# Reading a nanobody interface on HigA

A tryptophan sits on a strand near the start of our target, the killer suppression protein HigA. It belongs to a site rich in acidic side chains, with a pair of arginines on a nearby helix. We follow a ranked series of nanobody variants against this surface. Every structure and outcome comes from a computer prediction, and none from a laboratory measurement.

The target: MDVWYADRKLRKICESEKDLRRTYGAPLAGKVGQRLRALEAAETLEDMRPPALGRCHELTGDREGCLSLHLNANWRLIFSPTEFAEDEQGGLDWSSVTSVTIEGIEDYH

The starting nanobody: EVQLVESGGGVVQPGGSLRLSCAASGFTIKDYTMYWYRQAAGIERELIASINFDGDTQYVDSVKGRFTISRDNSENTMYLQMNSLRAEDTGLYYCATTIHIRGRVTRVWGQGTLVTVSS

Structure prediction before any mutation:
């Protein structure tokens, strides 16, 4: 999929393996890089649906419109569809999502 | 505190035009991607347009060619120009952005501005 970024600083960090490691440490930076490559390699968001790596799922509440990918026990990669269509029930049609926006990386703990 | 405020909604005839504004405070939009969502009655909010910090734009197919998203960083304001309005464009229009507060990804939403296209 096409991968966009929510803000300039996030793009700078995520596009640099050195900046990822400096910001998050080597183990977590490796996980972030792995998830970003998986999103880039996917044809649509449907390719990310479990049992694919990362327990990808939609978020609710104050982060409605976003999805989460598991990085480790405490950390998540948060992203949203950039282009999409609704399914028959008015929910997100994952097979229609061909581009995503990386919203951030957060400690869920 | 961080806030988004929409304005410019109203009642228009089909084929008419409206310009929505999204004024930001508590942060500078210059480095952020900004979004327009809409919500028709009984449905979840749906993304309709975005503009990133480089000025690249995206649109859902149903509004392409009719709607134009833009930003004015000096006024800290985003706009949505809506032309050739249709009855199905009726709904609440929200602007949104994503910021990071203390390592947490935070979605910021405006209150919504109502657009009614009478048919």
């Amino acid at each position: 999929m096409d991968v966009w970024y929510a803000d300039r600083k996030l793009r700078k960090i995520c596009e640099s393996e050195k900046d990822l490691r400096r910001t998050y440490g080597a183990p977590l930076a490796g996980k972030v890089g792995q998830r970003l490559r998986a999103l880039e390699a996917a044809e649509t968001l449907e390719d990310m649906r479990p049992p694919a790596l990362g327990r990808c799922h939609e978020l609710t509440g104050d982060r409605e419109g976003c999805l989460s990918l598991h990085l480790n026990a405490n950390w998540r990669l948060i992203f949203s569809p950039t282009e999409f269509a609704e399914d028959e029930q008015g929910g997100l049609d994952w097979s229609s999502v061909t581009s995503v926006t990386i919203e951030g990386i957060e400690d869920y703990h | 505190e961080v806030q988004l405020v929409e304005s410019g909604g109203g009642v228009v005839q089909p084929g008419g035009s409206l310009r929505l504004s999204c004024a930001a405070s508590g942060f500078t939009i210059k480095d952020y991607t900004m979004y327009w969502y809409r919500q028709a009655a009984g449905i979840e909010r749906e993304l309709i347009a975005s503009i990133n910090f480089d000025g690249d734009t995206q649109y859902v197919d149903s509004v392409k060619g009719r709607f134009t998203i833009s930003r004015d960083n000096s006024e800290n304001t985003m706009y949505l120009q809506m032309n050739s309005l249709r009855a199905e464009d009726t709904g609440l229009y929200y602007c949104a952005t994503t910021i990071h507060i203390r390592g947490r990804v935070t979605r910021v939403w405006g209150q919504g501005t109502l657009v009614t296209v009478s048919s």

Numbering runs sequentially along each chain, with no antibody scheme. At the outset, CDR1 lies along target residues Tyr5 to Arg8, CDR2 meets target Trp4, Arg8 and Arg11, and CDR3 covers the strand around target Glu103. Every edit is in the binder, and each mutant is compared with the parent sequence, meaning the best design so far.

## 1. Positions 54 and 100

We begin with tyrosine in place of Asp54 in CDR2 and phenylalanine in place of His100 in CDR3. The aspartate forms salt bridges with target Arg8 and Arg11, while the histidine rests against target Gly104.

The pair is predicted to be harmful and is dropped. Tyr54 lies against target Trp4 and Arg11, and Phe100 against target Glu106. Ring contacts probably repay too little for two lost salt bridges, though either edit could be responsible.

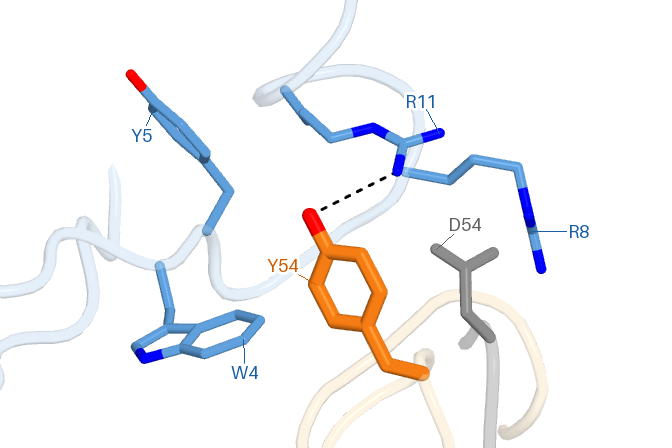
Tyrosine (orange) in place of Asp54 (gray), with target Trp4, Arg8 and Arg11 in blue. Dashes in these pictures mark polar contacts in a single prediction; the text follows the consensus of the predictions, so the two can differ.

## 2. Position 58

Next comes asparagine in place of Gln58, a CDR2 residue touching target Thr82.

This is predicted to be harmless but no better, so the parent sequence stands. The shorter amide still reaches target Thr82, which may be why so little changes.

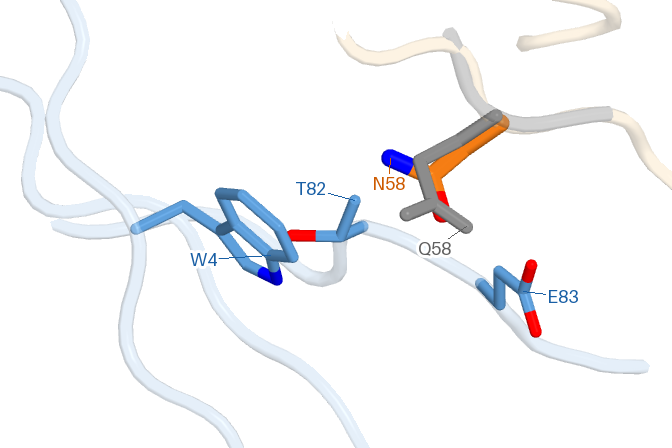
Asparagine in place of Gln58, beside target Trp4, Thr82 and Glu83.

## 3. Position 104

Now consider tyrosine in place of Arg104 in CDR3, where the arginine sits near another positive charge, target Arg63.

The edit is predicted to be neutral and is not kept. The tyrosine only grazes target Arg63, Glu106, Asp107 and His109. Apparently the like charges cost little here, or the ring offers too little in return.

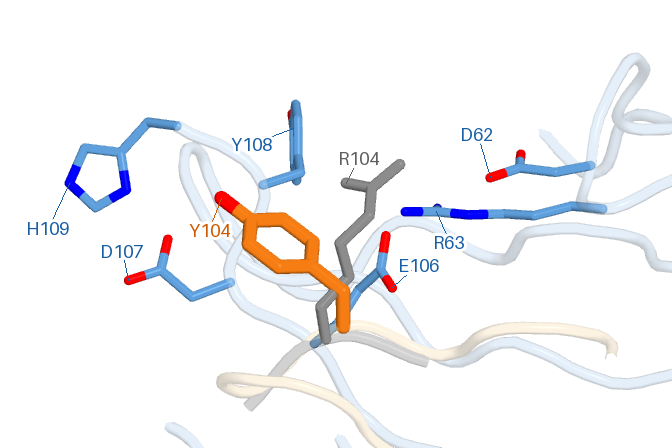
Tyrosine in place of Arg104, with target Arg63, Glu106, Asp107 and His109.

## 4. Position 107

Further along CDR3 we have serine in place of Arg107, which contacts target Cys66 and pairs with target Glu103.

This mutant is predicted to be harmful, and we leave it. Serine hydrogen-bonds to the backbone of target Asp62. Other contacts disappear too, including the salt bridge from binder Asp54 to target Arg8, so the cost may be spread across the interface.

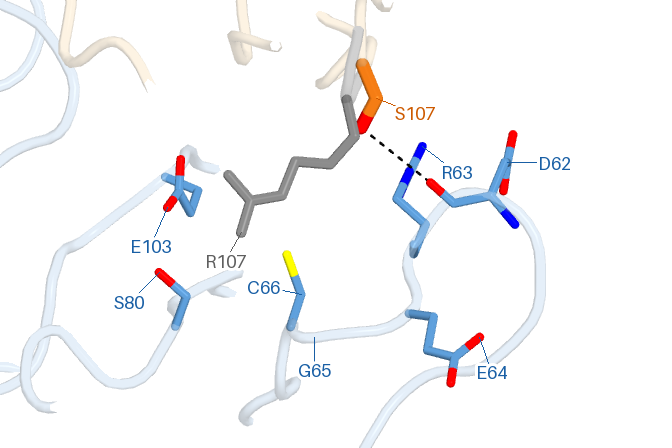
Serine in place of Arg107, near target Asp62, Cys66 and Glu103.

## 5. Positions 30 and 54

Here aspartate in place of Lys30 in CDR1 accompanies phenylalanine in place of Asp54. The lysine just brushes target Arg8, while Asp54 bridges target Arg8 and Arg11.

Together they are predicted to be harmful, and neither stays. Asp30 gains a salt bridge and a backbone hydrogen bond to target Arg8, but Phe54 merely leans on target Arg11. Two paired mutants now suggest, without isolating it, that the acid at 54 matters.

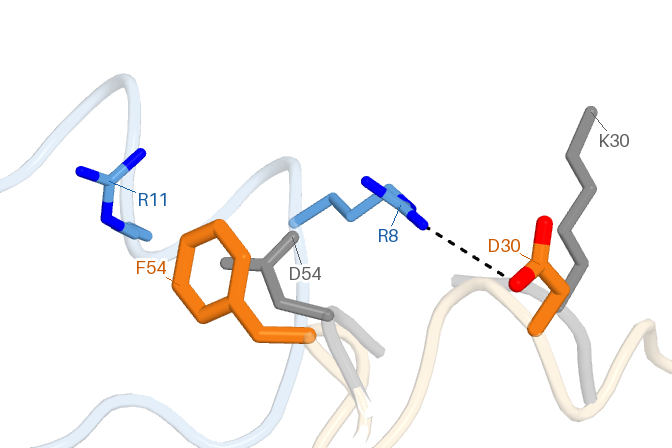
Phenylalanine in place of Asp54 and aspartate in place of Lys30, with target Arg8 and Arg11.

## 6. Position 32

What about lysine in place of Tyr32? This CDR1 ring lies against target Asp7.

The edit is predicted to be helpful and enters the parent sequence. Lysine forms a salt bridge with target Asp7, and binder Thr33 gains contact with target Trp4. Offering an acid a positive partner is the likely benefit.

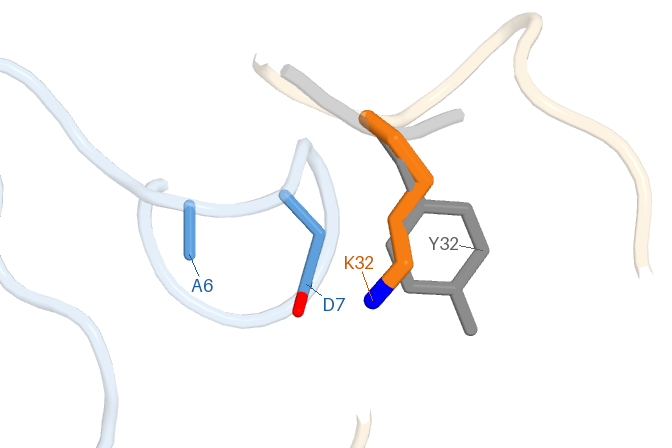
Lysine in place of Tyr32, beside target Ala6 and Asp7.

## 7. Positions 100 and 107

Back in CDR3, take isoleucine in place of His100 and proline in place of Arg107. Both old residues engage target Glu103, the histidine by a hydrogen bond to its backbone and the arginine by a salt bridge.

The combination is predicted to be helpful, so both edits go forward. Ile100 makes only glancing contact with target Glu103 and Gly104, Pro107 rests on target Arg63, and binder Lys32 trades its salt bridge for a hydrogen bond to the backbone of target Ala6. These contacts do not explain the gain. Proline might stiffen the loop, but we cannot credit either edit alone.

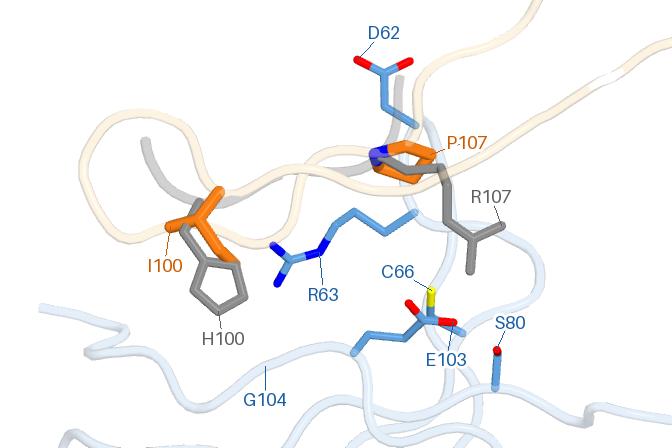
Proline in place of Arg107 and isoleucine in place of His100, with target Arg63, Glu103 and Gly104.

## 8. Position 53

This mutant has proline in place of Phe53 in CDR2. The phenylalanine nestles against target Tyr5, Asp7, Arg8 and Arg11, and its backbone hydrogen-bonds to that Arg8.

It is predicted to be very harmful and is discarded. No reliable bound arrangement emerges, so we have no new contacts to read. Proline removes a broad ring and constrains the backbone, and either could matter.

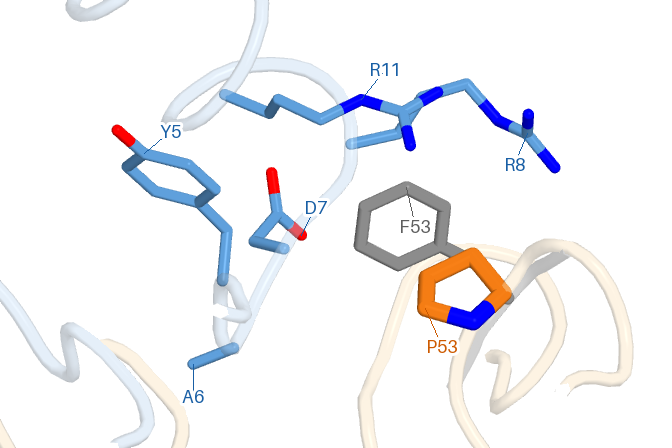
Proline in place of Phe53, laid onto the earlier design's pose, with target Tyr5, Asp7, Arg8 and Arg11.

## 9. Position 103

We turn to phenylalanine in place of Gly103, a CDR3 residue that hardly reaches target Glu106 and Asp107.

Predicted to be harmful, the edit goes no further. Yet the ring finds target Tyr24 and Trp75, and its backbone bonds to that of target Asp107. Perhaps the bulk shifts the binder, since binder Lys32 and Ser50 both lose hydrogen bonds to the target.

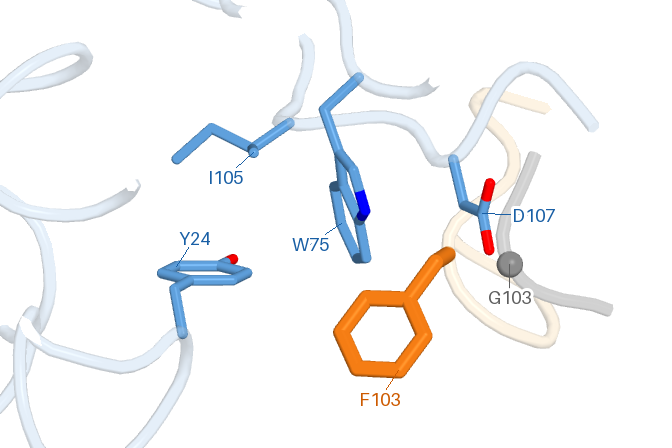
Phenylalanine in place of Gly103, with target Tyr24, Trp75 and Asp107.

## 10. Position 53

Tyrosine in place of Phe53 adds one hydroxyl to the ring that meets target Tyr5, Asp7, Arg8 and Arg11.

That addition is predicted to be harmful, so phenylalanine remains. Tyrosine keeps much of the packing and hydrogen-bonds to the backbone of target Tyr5. However, binder Thr33 loses target Trp4, and binder Tyr35 loses its bond to target Glu103. Accommodating the hydroxyl may unsettle these other contacts.

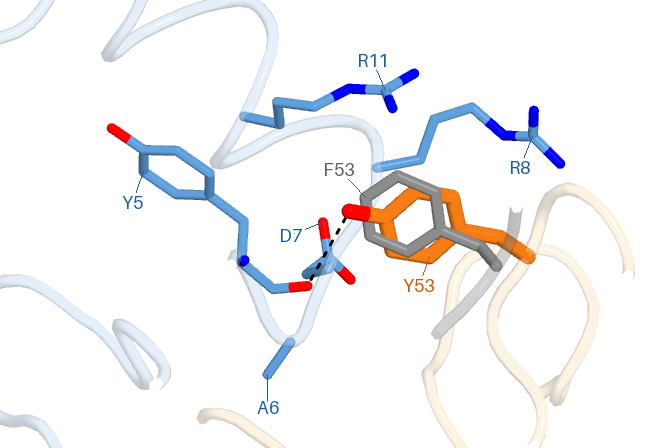
Tyrosine in place of Phe53, among target Tyr5, Ala6, Asp7, Arg8 and Arg11.

## 11. Position 58

Now we have lysine in place of Gln58, which at this stage touches target Trp4 and Thr82.

Lysine is predicted to be helpful, and this mutant becomes the parent sequence. It keeps both contacts, adds target Glu83 and Ser99, and forms a salt bridge with target Asp2. Since asparagine made no difference here, reach and positive charge probably supply the gain.

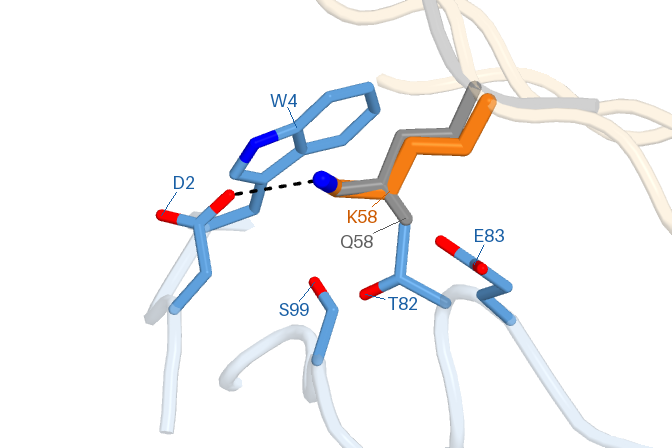
Lysine in place of Gln58, with target Asp2, Trp4, Thr82, Glu83 and Ser99.

## 12. Position 33

In CDR1, consider methionine in place of Thr33. The threonine fits against target Trp4, Ala6 and Thr101 and hydrogen-bonds to the target backbone at Tyr5 and Ala6.

The swap is predicted to be harmful and is set aside. Methionine retains the packing and the backbone pairing with target Ala6, but has no hydroxyl to offer target Tyr5. That missing bond is a plausible cause.

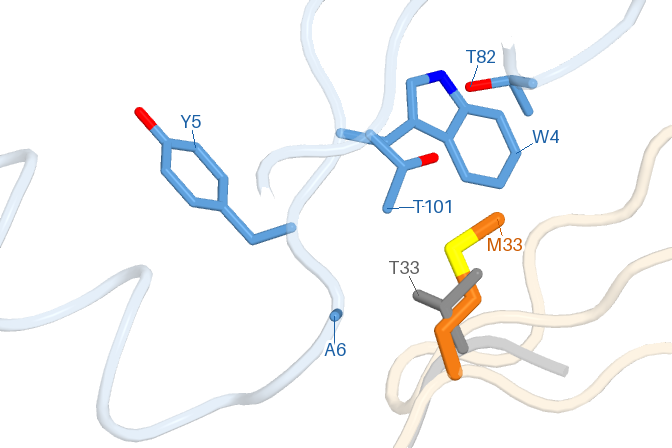
Methionine in place of Thr33, near target Trp4, Tyr5, Ala6 and Thr101.

## 13. Positions 31 and 32

Two neighbors change together, with leucine in place of Asp31 and glutamate in place of Lys32. The aspartate holds target Arg8 through packing, a salt bridge and a backbone hydrogen bond. The lysine now only skims target Ala6 and Asp7.

This pair is predicted to be strongly harmful and is rejected. Leu31 keeps the packing and backbone bond but loses the salt bridge, while Glu32 puts a negative charge beside target Asp7. Lost attraction and added repulsion may both contribute.

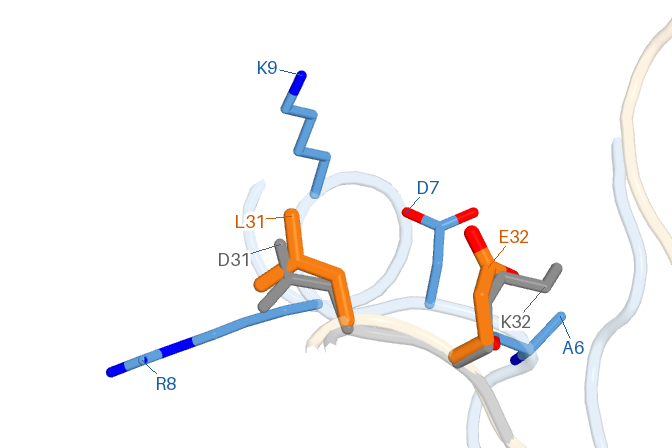
Leucine in place of Asp31 and glutamate in place of Lys32, with target Ala6, Asp7 and Arg8.

## 14. Position 103

Next is asparagine in place of Gly103, at the fringe of target Glu106 and Asp107.

It is predicted to be harmless, with no gain, and glycine stays. Asparagine makes the same faint contacts, suggesting that this spot accepts a small polar group more readily than a large ring.

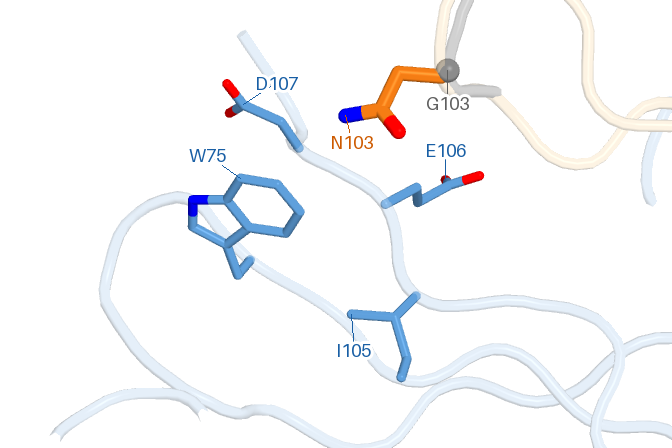
Asparagine in place of Gly103, near target Glu106 and Asp107.

## 15. Positions 32 and 53

Here we combine leucine in place of Lys32 with histidine in place of Phe53. The lysine lightly touches target Ala6 and Asp7, and the phenylalanine spans target Tyr5, Asp7, Arg8 and Arg11.

The mutant is predicted to be severely harmful, so the parent sequence holds. Leu32 lies against target Asp7, while His53 contacts only the two target arginines. A smaller, more polar ring probably fills the space poorly, though losing the lysine may also count.

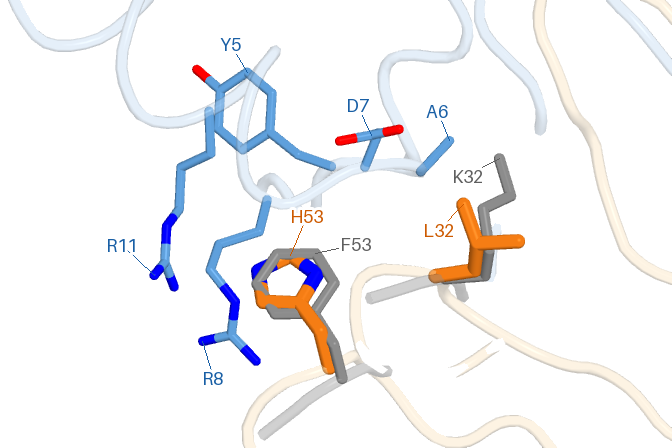
Histidine in place of Phe53 and leucine in place of Lys32, with target Tyr5, Asp7, Arg8 and Arg11.

## 16. Position 98

At the base of CDR3 comes tyrosine in place of Thr98, which touches and hydrogen-bonds to target Glu103.

The effect is predicted to be neutral, and threonine is retained. Tyrosine gives up the hydrogen bond but lies against target Cys66 and Glu103, which looks like an even trade.

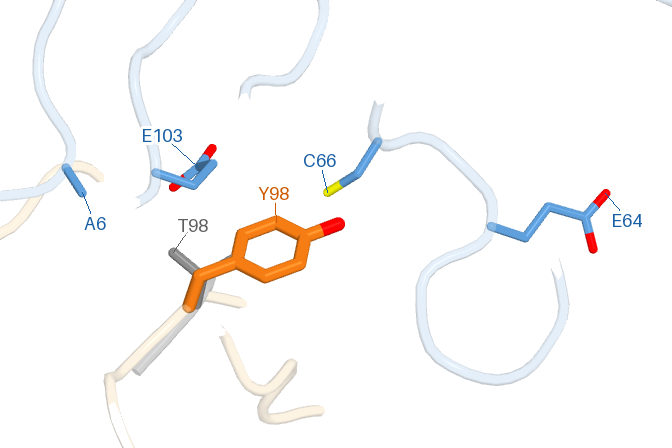
Tyrosine in place of Thr98, beside target Cys66 and Glu103.

## 17. Positions 54 and 104

Take glutamate in place of Asp54 together with tyrosine in place of Arg104. The aspartate bridges target Arg8 and Arg11, and the arginine now pairs with target Asp62 while touching target Arg63.

These edits are predicted to be harmless, but bring no advance and are not adopted. Glu54 preserves both salt bridges, and Tyr104 contacts target Glu106 and bonds to the backbone of target Asp107. At 54, charge seems to matter more than length.

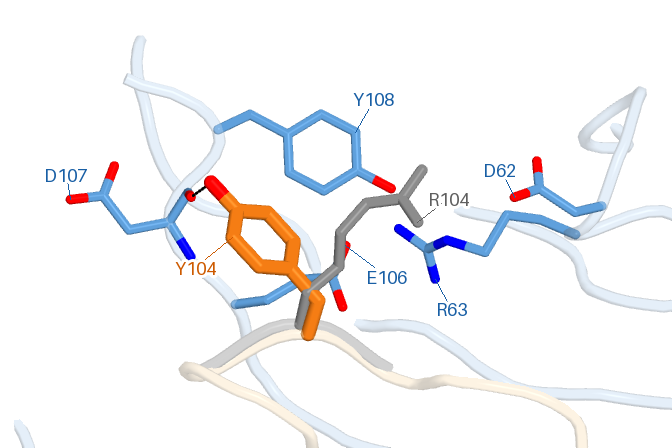
Tyrosine in place of Arg104, with target Asp62, Arg63, Glu106 and Asp107.

## 18. Positions 52 and 58

Within CDR2, we have serine in place of Asn52 and glutamate in place of Lys58. Both old residues touch target Trp4, and the lysine also pairs with target Asp2 and meets target Thr82, Glu83 and Ser99.

The result is predicted to be very harmful, and neither edit is kept. Ser52 has no consistent contact, and Glu58 scarcely reaches target Thr82. Reversing the charge near target Asp2 probably hurts, although the serine may share the blame.

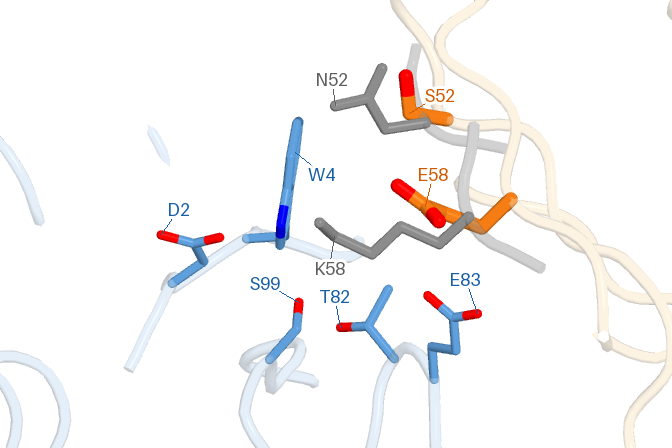
Glutamate in place of Lys58 and serine in place of Asn52, with target Asp2, Trp4 and Thr82.

## What this target wants

The best design is mutant 11, predicted to be far better than the start. It carries lysine in place of Tyr32, lysine in place of Gln58, isoleucine in place of His100 and proline in place of Arg107, and its interface is modelled with confidence.

Its sequence: EVQLVESGGGVVQPGGSLRLSCAASGFTIKDKTMYWYRQAAGIERELIASINFDGDTKYVDSVKGRFTISRDNSENTMYLQMNSLRAEDTGLYYCATTIIIRGRVTPVWGQGTLVTVSS

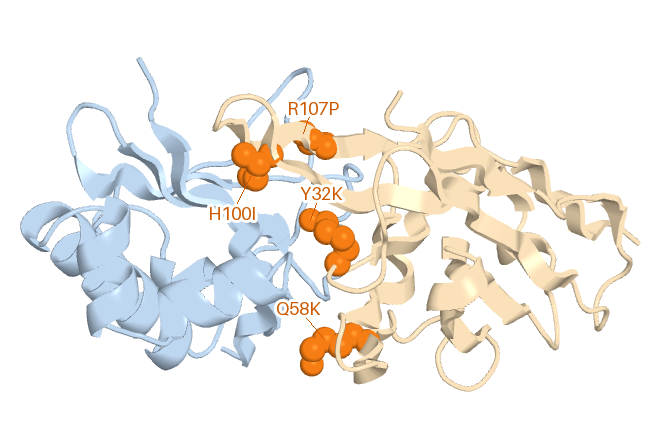
The whole final complex, with the target pale blue, the binder pale orange and side chains that differ from the start as orange spheres.

The predictions favor a binder whose CDR1 and CDR2 match the charges from target Asp2 to Arg11. That means acids at binder positions 31 and 54 facing the helical arginines, with aspartate or glutamate apparently serving at 54. It also means lysines at binder positions 32 and 58, near target Asp7 and Asp2 respectively. The lysines have support from single edits, while the case for the acids rests on paired ones.

Among those charges, the predictions favor phenylalanine at binder position 53 for broad packing, and threonine at 33 for its bond to the target backbone. In CDR3 they favor Ile100 and Pro107 as a pair, and tolerate tyrosine at 98 or 104 and asparagine at 103.

They argue against acids at binder positions 32 and 58, aromatic rings at 54, methionine at 33, phenylalanine at 103 and serine at 107. They also disfavor every replacement tried for Phe53, even one that adds only a hydroxyl.